The starting design is a helical minibinder of 74 residues, set against an archaeal polymerase nucleotidyl transferase domain-containing protein. All structures here are predicted, and each outcome is computed from the modelled interface rather than measured.

Target sequence: MEVIKQRERKRIEIIKAARKWVTDLNFRVSAILIGSYARGDFNLWSDVDILLISDTFKGNPLDRLKTLDPPAGFQIIPISMEEFKILLRRKDILAEEALRHGVILRDDLQIGTTS

Starting binder sequence: MDPVERHYAAVRAAEGNPARLRRLFRIVAQNRHLFRLLLVRLALDADTPEGQEIFRLATEGYRRMERERAERGQ

Predicted starting complex, target first:
């Protein structure tokens, strides 16, 4: 029971840190926490996985990563809105995980309110 | 050449060879972040039956990697 509360506190701390980092980004972006911290099955060694969706992204995902400076342990997946729609259409694991378990950190593109 | 494009090229060269594709994806699974980026790259090009089969095998490999990491507490 105490371990469960410590895990919940850790998850809250990670979400807070992730939200702070994405809020400080100086471009129009939506950000969704995914992976084990979003699902709740993380451990001490788990990375913080963040899906970034922005129409300001150019080139391939690795080129986009070079423009970002995330904290250690953050793993960023930078895609455009059009690419996100393609991933959803193809039932990509990451896109479906974002829908099922994603925690919205920032939502300039209003992905969370679209029906 | 960036690592995602190197692996993407190797994967496309193994088109039609499921055993080789599965071996490549086991190698890529050593770097979880790279594999996530590779999945995105493969999903964007999965508009042909050949690309869809590659994407299916990549998804299978990624899910296997996630299960194995969960079993090890990673």
């Amino acid at each position: 029971m105490e371990v469960i509360k410590q895990r919940e506190r850790k998850r809250i701390e990670i979400i807070k840190a992730a939200r702070k980092w994405v809020t400080d980004l100086n471009f129009r972006v939506s950000a969704i926490l995914i992976g084990s911290y979003a699902r709740g099955d993380f451990n001490l060694w788990s990375d913080v996985d963040i899906l970034l969706i922005s129409d300001t992204f150019k080139g391939n995902p690795l080129d986009r990563l070079k423009t970002l400076d995330p904290p250690a342990g953050f793993q960023i997946i930078p895609i455009s809105m059009e690419e996100f729609k393609i991933l959803l259409r193809r039932k990509d694991i990451l896109a479906e995980e974002a829908l099922r378990h994603g925690v919205i950190l920032r939502d300039d593109l209003q992905i969370g309110t679209t029906s | 050449m960036d690592p995602v494009e190197r692996h993407y090229a190797a994967v496309r060269a193994a088109e039609g060879n499921p055993a080789r594709l599965r071996r490549l994806f086991r190698i890529v699974a050593q770097n979880r972040h790279l594999f996530r980026l590779l999945l995105v790259r493969l999903a964007l090009d999965a508009d042909t039956p050949e690309g869809q089969e590659i994407f299916r095998l990549a998804t299978e490999g990624y899910r296997r990697m996630e299960r194995e990491r969960a079993e090890r507490g990673q």

Helix 3 of the binder supplies most of the contact. Its Arg32 and Arg36 form salt bridges with target Asp49, while its His33, Leu37, Val40 and Leu44 lie along a largely hydrophobic target surface that includes Leu65, Ile77, Ile86 and Leu87. Helix 4 covers target Asp92 and Ile93, and the binder's N-terminus rests beside target Asn60 and Leu62. Each variant adds one binder mutation to the current lead, which is at first the starting design, and only an improvement is carried forward.

How does p.Leu39Ala, in helix 3, fare against the starting design? It is strongly disfavored by the calculation. Both leucine and alanine only graze target Asp92, but binder Arg32 loses its salt bridge to target Asp49, even as binder Val40 gains contact with target Ile79. The leucine's bulk may help seat the helix, so that removing it is felt some distance away.

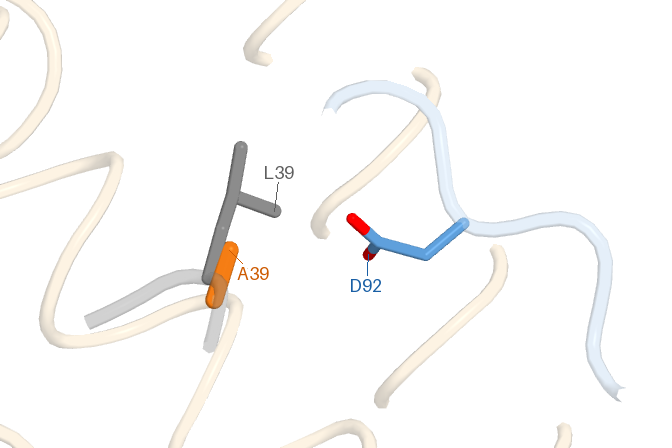
The p.Leu39Ala mutation beside target Asp92, with the old side chain in gray, the new one in orange and the target residue in blue. In every panel, a dashed line is a polar contact in that particular model; the text goes by what most predictions agree on, which may be fewer bonds.

What follows from p.Arg63Pro, in helix 4? The variant is a far poorer predicted binder. Arginine rests against target Ile93, whereas the proline variant cannot be placed on the target with any certainty. Proline lacks the amide hydrogen needed for helical hydrogen bonding, so a distorted helix 4 is a likely cause.

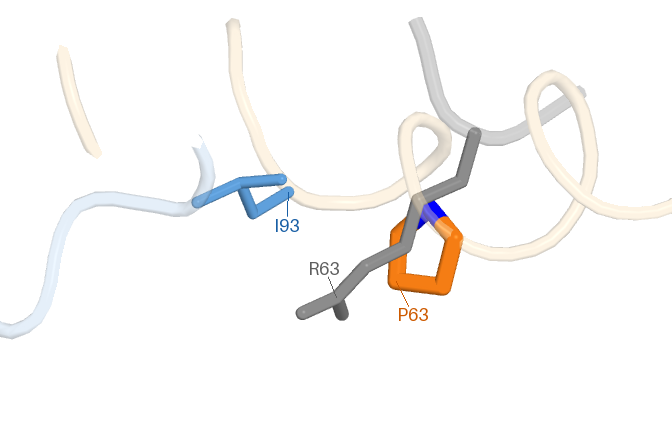
The site of p.Arg63Pro, with target Ile93.

Does p.Glu5Leu, in helix 1, alter the prediction? The calculation is essentially indifferent to it. Leucine settles against target Asn60, which glutamate only brushes, while the backbone of binder Ala46 loses a hydrogen bond to target Arg90. Nonpolar contact with a polar residue at the rim probably offers little.

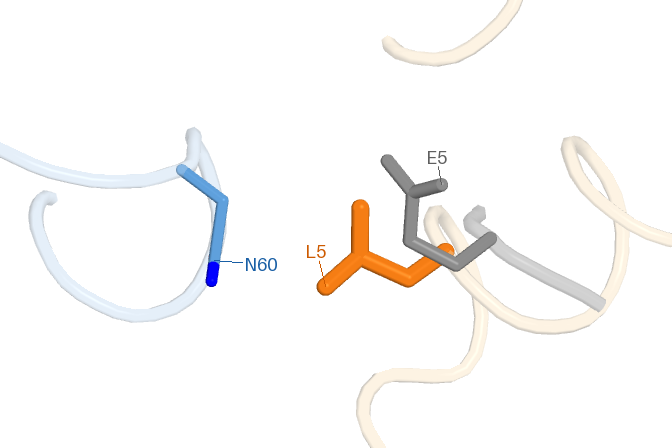
The p.Glu5Leu mutation next to target Asn60.

What happens when p.Leu44Tyr puts an aromatic ring late in helix 3? This is computed to be highly unfavorable. Tyrosine meets the same target residues as leucine, Glu83 and Ile86, and binder Val40 adds contact with target Ile79, so the contacts alone do not explain the drop. The large, rigid ring may fit this spot awkwardly.

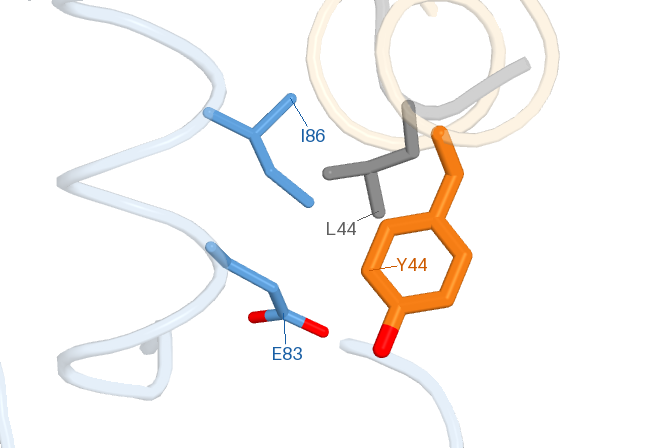
Target Glu83 and Ile86 around p.Leu44Tyr.

Back in helix 1, what is the effect of shortening the acidic side chain with p.Glu5Asp? Predicted binding stays about the same. Aspartate, like glutamate, hardly reaches target Asn60, and a new contact between binder Val40 and target Ile79 brings no evident benefit. Taken with the leucine variant, this suggests a permissive position.

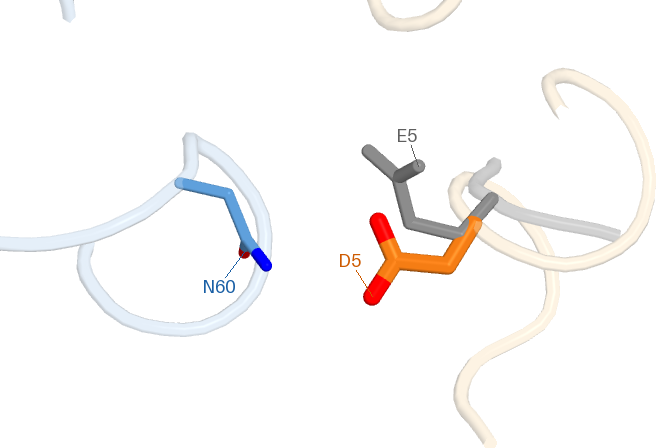
A close view of p.Glu5Asp and target Asn60.

How is p.Val40Trp, in helix 3, received? The calculation disfavors it heavily. Valine sits against target Leu87, and tryptophan extends that contact to target Pro61, Ile79 and Glu83. Touching more residues need not mean fitting better: so large a ring at the center of the interface plausibly crowds the helix against the target.

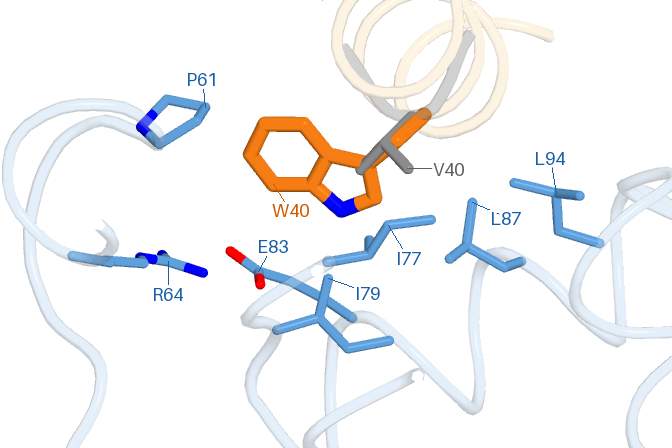
The p.Val40Trp mutation among target residues including Pro61, Ile79, Glu83 and Leu87.

What comes of removing a positive charge from helix 3 with p.Arg32Leu? The result is a poorer predicted binder. The salt bridge to target Asp49 disappears, and leucine finds no lasting partner. Binder His33 gains a hydrogen bond to target Gln75, but binder Glu66 ends up near the similarly charged target Glu97. Lost attraction and added repulsion may both contribute.

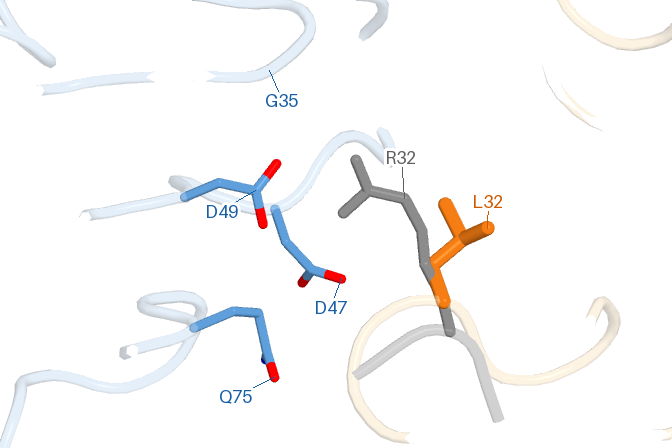
The site of p.Arg32Leu, with target Asp47, Asp49 and Gln75.

One helical turn along, what comes of removing a positive charge with p.Arg36Gln? This mutation is favored by the calculation, and the variant becomes the current lead. Glutamine keeps the packing against target Ile77 and Leu94 but gives up arginine's salt bridges to target Asp49 and Glu97. One reading is that partly burying a charge beside hydrophobic residues costs more than those bridges repay.

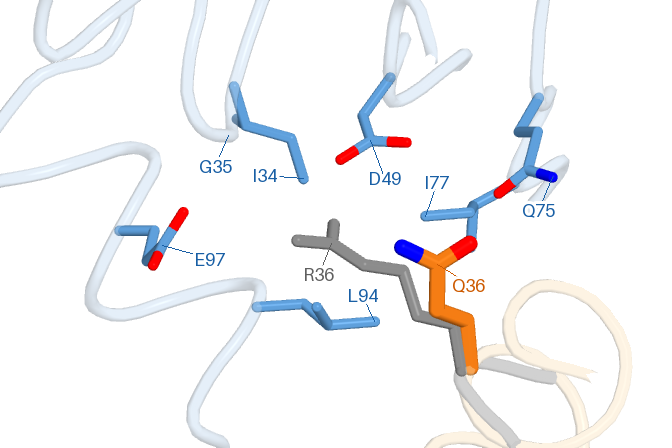
The p.Arg36Gln mutation amid target residues including Asp49, Ile77, Leu94 and Glu97.

With binder Gln36 in place, how does p.His33Leu in the same helix compare? It is computed to be unfavorable. Histidine lies against target Leu65 and Gln75 and hydrogen bonds to the backbone of target Ile76, whereas leucine only skims all three. Binder Gln36 also loses contact with target Leu94. The ring seems to offer a pairing of flat shape and polar nitrogen that suits this target strand.

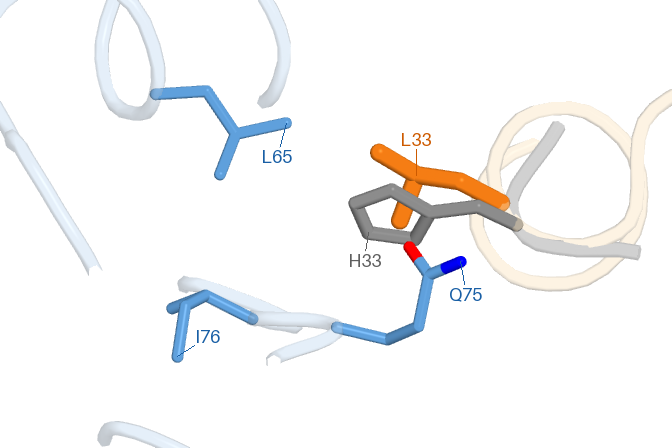
Target Leu65, Gln75 and Ile76 around p.His33Leu.

Does exchanging one isomer for another, with p.Leu42Ile in helix 3, make a difference? It gives a better predicted binder and is carried forward alongside Gln36. Neither side chain makes sustained contact with the target, although binder Phe55 now leans on target Arg90. The effect is presumably indirect, perhaps a shift in how the binder's helices pack together.

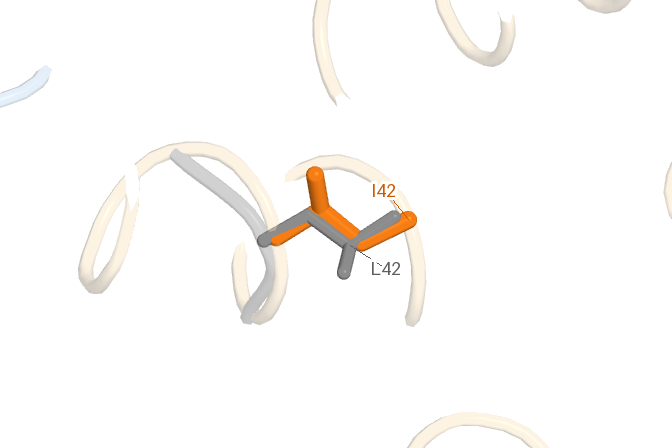
The p.Leu42Ile mutation, with no target residue near enough to draw.

What does the exchange of basic residues in p.Arg12Lys do in helix 1? It is computed to be about neutral, and the current lead stands. Neither residue engages the target steadily, and the positive charge is preserved, so the interface probably feels little change.

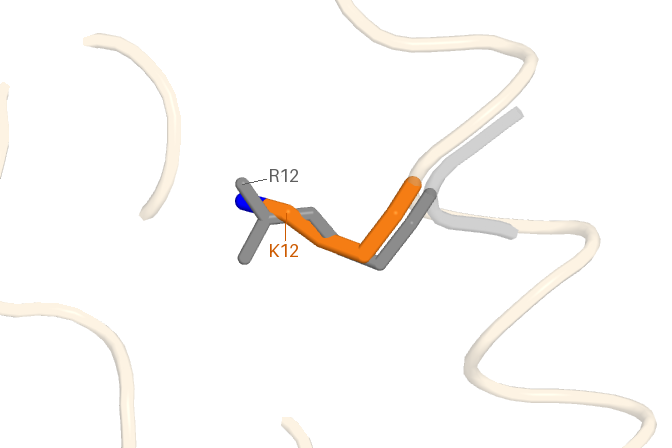
The site of p.Arg12Lys, with no target residue close enough to show.

At the binder's C-terminus, how does p.Gln74Leu fare? The calculation neither favors nor disfavors it. In the current lead glutamine makes only glancing contact with target Asn43, and leucine lets even that go. This end of the chain appears to contribute little.

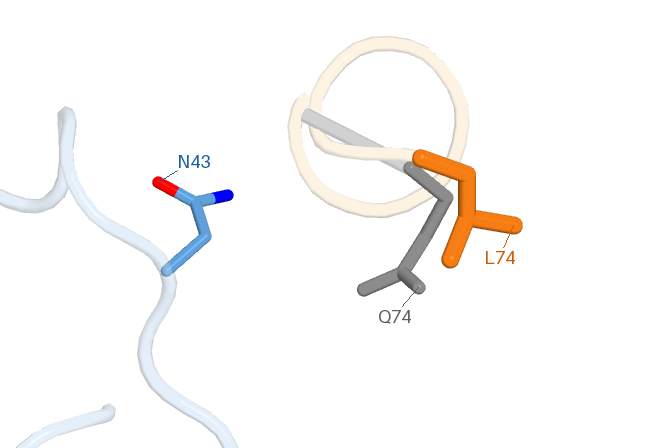
The p.Gln74Leu mutation near target Asn43.

What is the outcome of p.Tyr62Leu, in helix 4? It is disfavored by the calculation. Tyrosine spans target Ile93 and Leu94, while leucine reaches only Ile93. Hydrogen bonds from binder Gln36 to target Asp49 and from the backbone of binder Leu44 to target Arg90 also vanish, although the backbone of binder Ala46 picks up that arginine. The broad ring likely covers this hydrophobic patch better and steadies the pose.

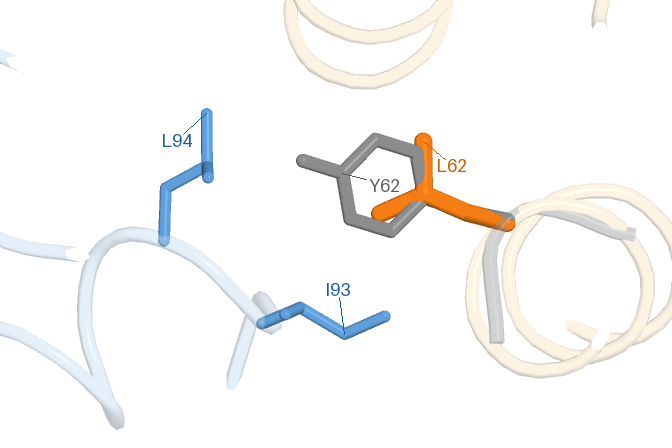
A close view of p.Tyr62Leu with target Ile93 and Leu94.

Earlier in helix 4, what happens with p.Phe55Gln? The mutation is computed to be favorable and joins Gln36 and Ile42 in the current lead. Phenylalanine lies against target Arg90 and Asp92, whereas glutamine hydrogen bonds to the backbone of that arginine. Binder Val40 and Ala43 also gain contact with target Ile79 and Leu87, respectively. An amide probably suits this charged patch better than a nonpolar ring and may let helix 3 settle closer.

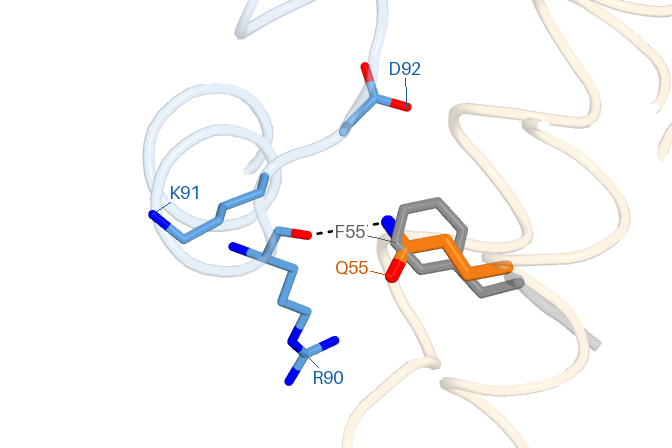
The p.Phe55Gln mutation beside target Arg90, Lys91 and Asp92.

How does p.Pro3Leu, at the start of helix 1, compare? The variant is about as good a predicted binder as the current lead, so proline stays. Proline nestles against target Leu62, which leucine merely grazes, suggesting that this peripheral packing carries little weight.

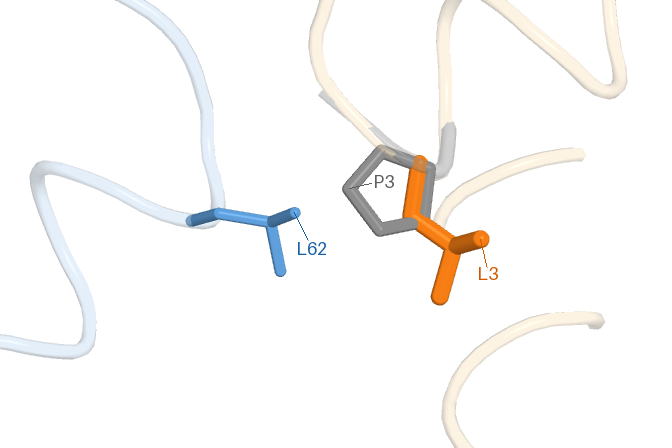
The site of p.Pro3Leu, with target Leu62.

What does enlarging a helix 3 side chain through p.Leu39Tyr bring? It yields a much poorer predicted binder. In the current lead leucine contacts target Ile93. Tyrosine adds target Asp92, and binder Arg69 gains a salt bridge to target Asp47, but binder Val40 and Ala43 lose their hold on target Ile79 and Leu87. Since alanine also fares badly here, the position seems to need an intermediate size to seat the helix.

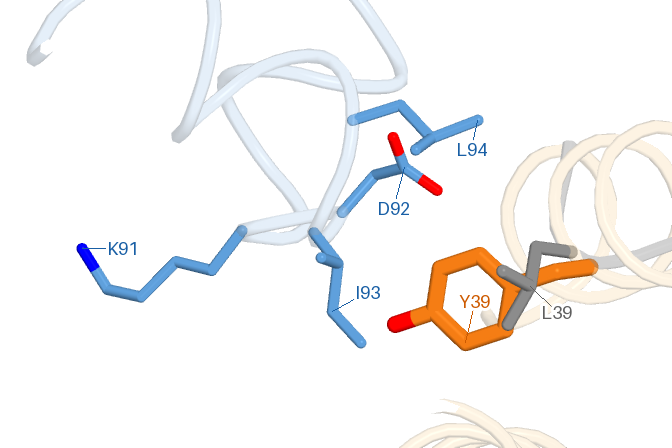
Target Lys91, Asp92, Ile93 and Leu94 around p.Leu39Tyr.

What if p.Gln36Met swaps an amide in helix 3 for a thioether? The computed effect is roughly neutral, and glutamine is retained. Methionine keeps the packing on target Ile77 and Leu94 and touches target Asp49 without glutamine's hydrogen bond. Other contacts shift both ways: binder Arg69 pairs with target Asp47, for example, while binder Val40 parts from target Ile79. This fits the idea that the site prefers an uncharged side chain that packs well.

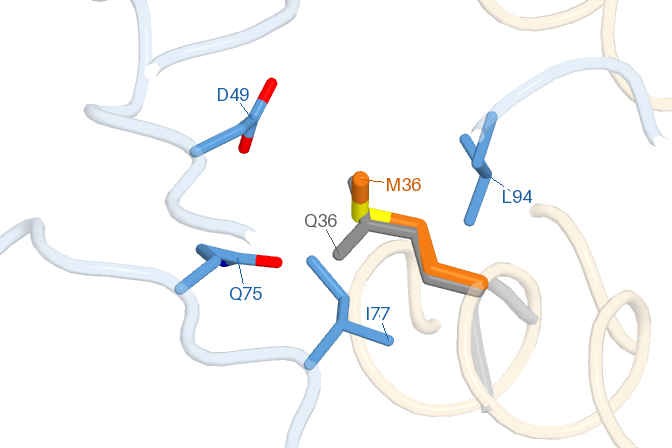
The p.Gln36Met mutation with target Asp49, Gln75, Ile77 and Leu94.

How does adding a charge late in helix 3 with p.Leu44Lys turn out? The calculation shows no clear preference, so leucine remains. Leucine contacts target Glu83, Ile86 and Leu87, while lysine keeps only Glu83 and forms a salt bridge with it. Backbone hydrogen bonding to target Arg90 moves from binder positions 43 and 44 to binder Ala46. The charge pair may offset the lost packing, and flexible lysine may adapt where tyrosine cannot.

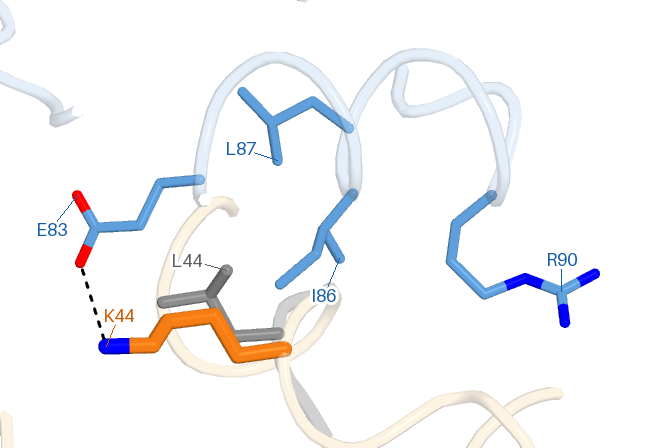
The site of p.Leu44Lys, with target Glu83, Ile86, Leu87 and Arg90.

The best design overall combines p.Arg36Gln, p.Leu42Ile and p.Phe55Gln. It is a far better predicted binder than the starting design, and its interface is modelled with confidence.

Final binder sequence: MDPVERHYAAVRAAEGNPARLRRLFRIVAQNRHLFQLLLVRIALDADTPEGQEIQRLATEGYRRMERERAERGQ

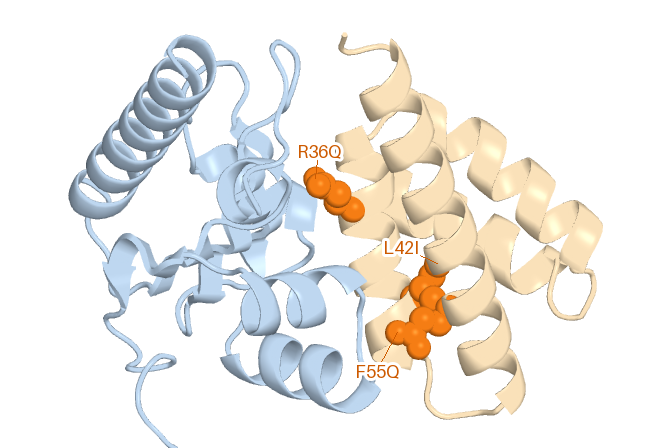
The whole final complex, with the target in pale blue, the binder in pale orange and the side chains that differ from the start as orange spheres.

Against this target, the predictions favor a closely seated helix 3 supported by helix 4. On the binder, they favor arginine at position 32 to pair with target Asp47 and Asp49, histidine at 33 to bond to the backbone of target Ile76, and uncharged glutamine or methionine at 36 against target Ile77 and Leu94. Modest aliphatic side chains suit the center, with binder Leu39 on target Ile93 and binder Val40 on target Ile79 and Leu87. Binder Ile42 appears to help indirectly, and position 44 accepts leucine or lysine. In helix 4, the preference is for glutamine at 55, bonding to the backbone of target Arg90, and tyrosine at 62, covering target Ile93 and Leu94.

The predictions argue against large aromatic residues at binder positions 39, 40 and 44, alanine at 39, leucine at 32, 33 or 62, and proline at 63. The mutations tried at binder positions 3, 5, 12 and 74 leave predicted binding largely unchanged.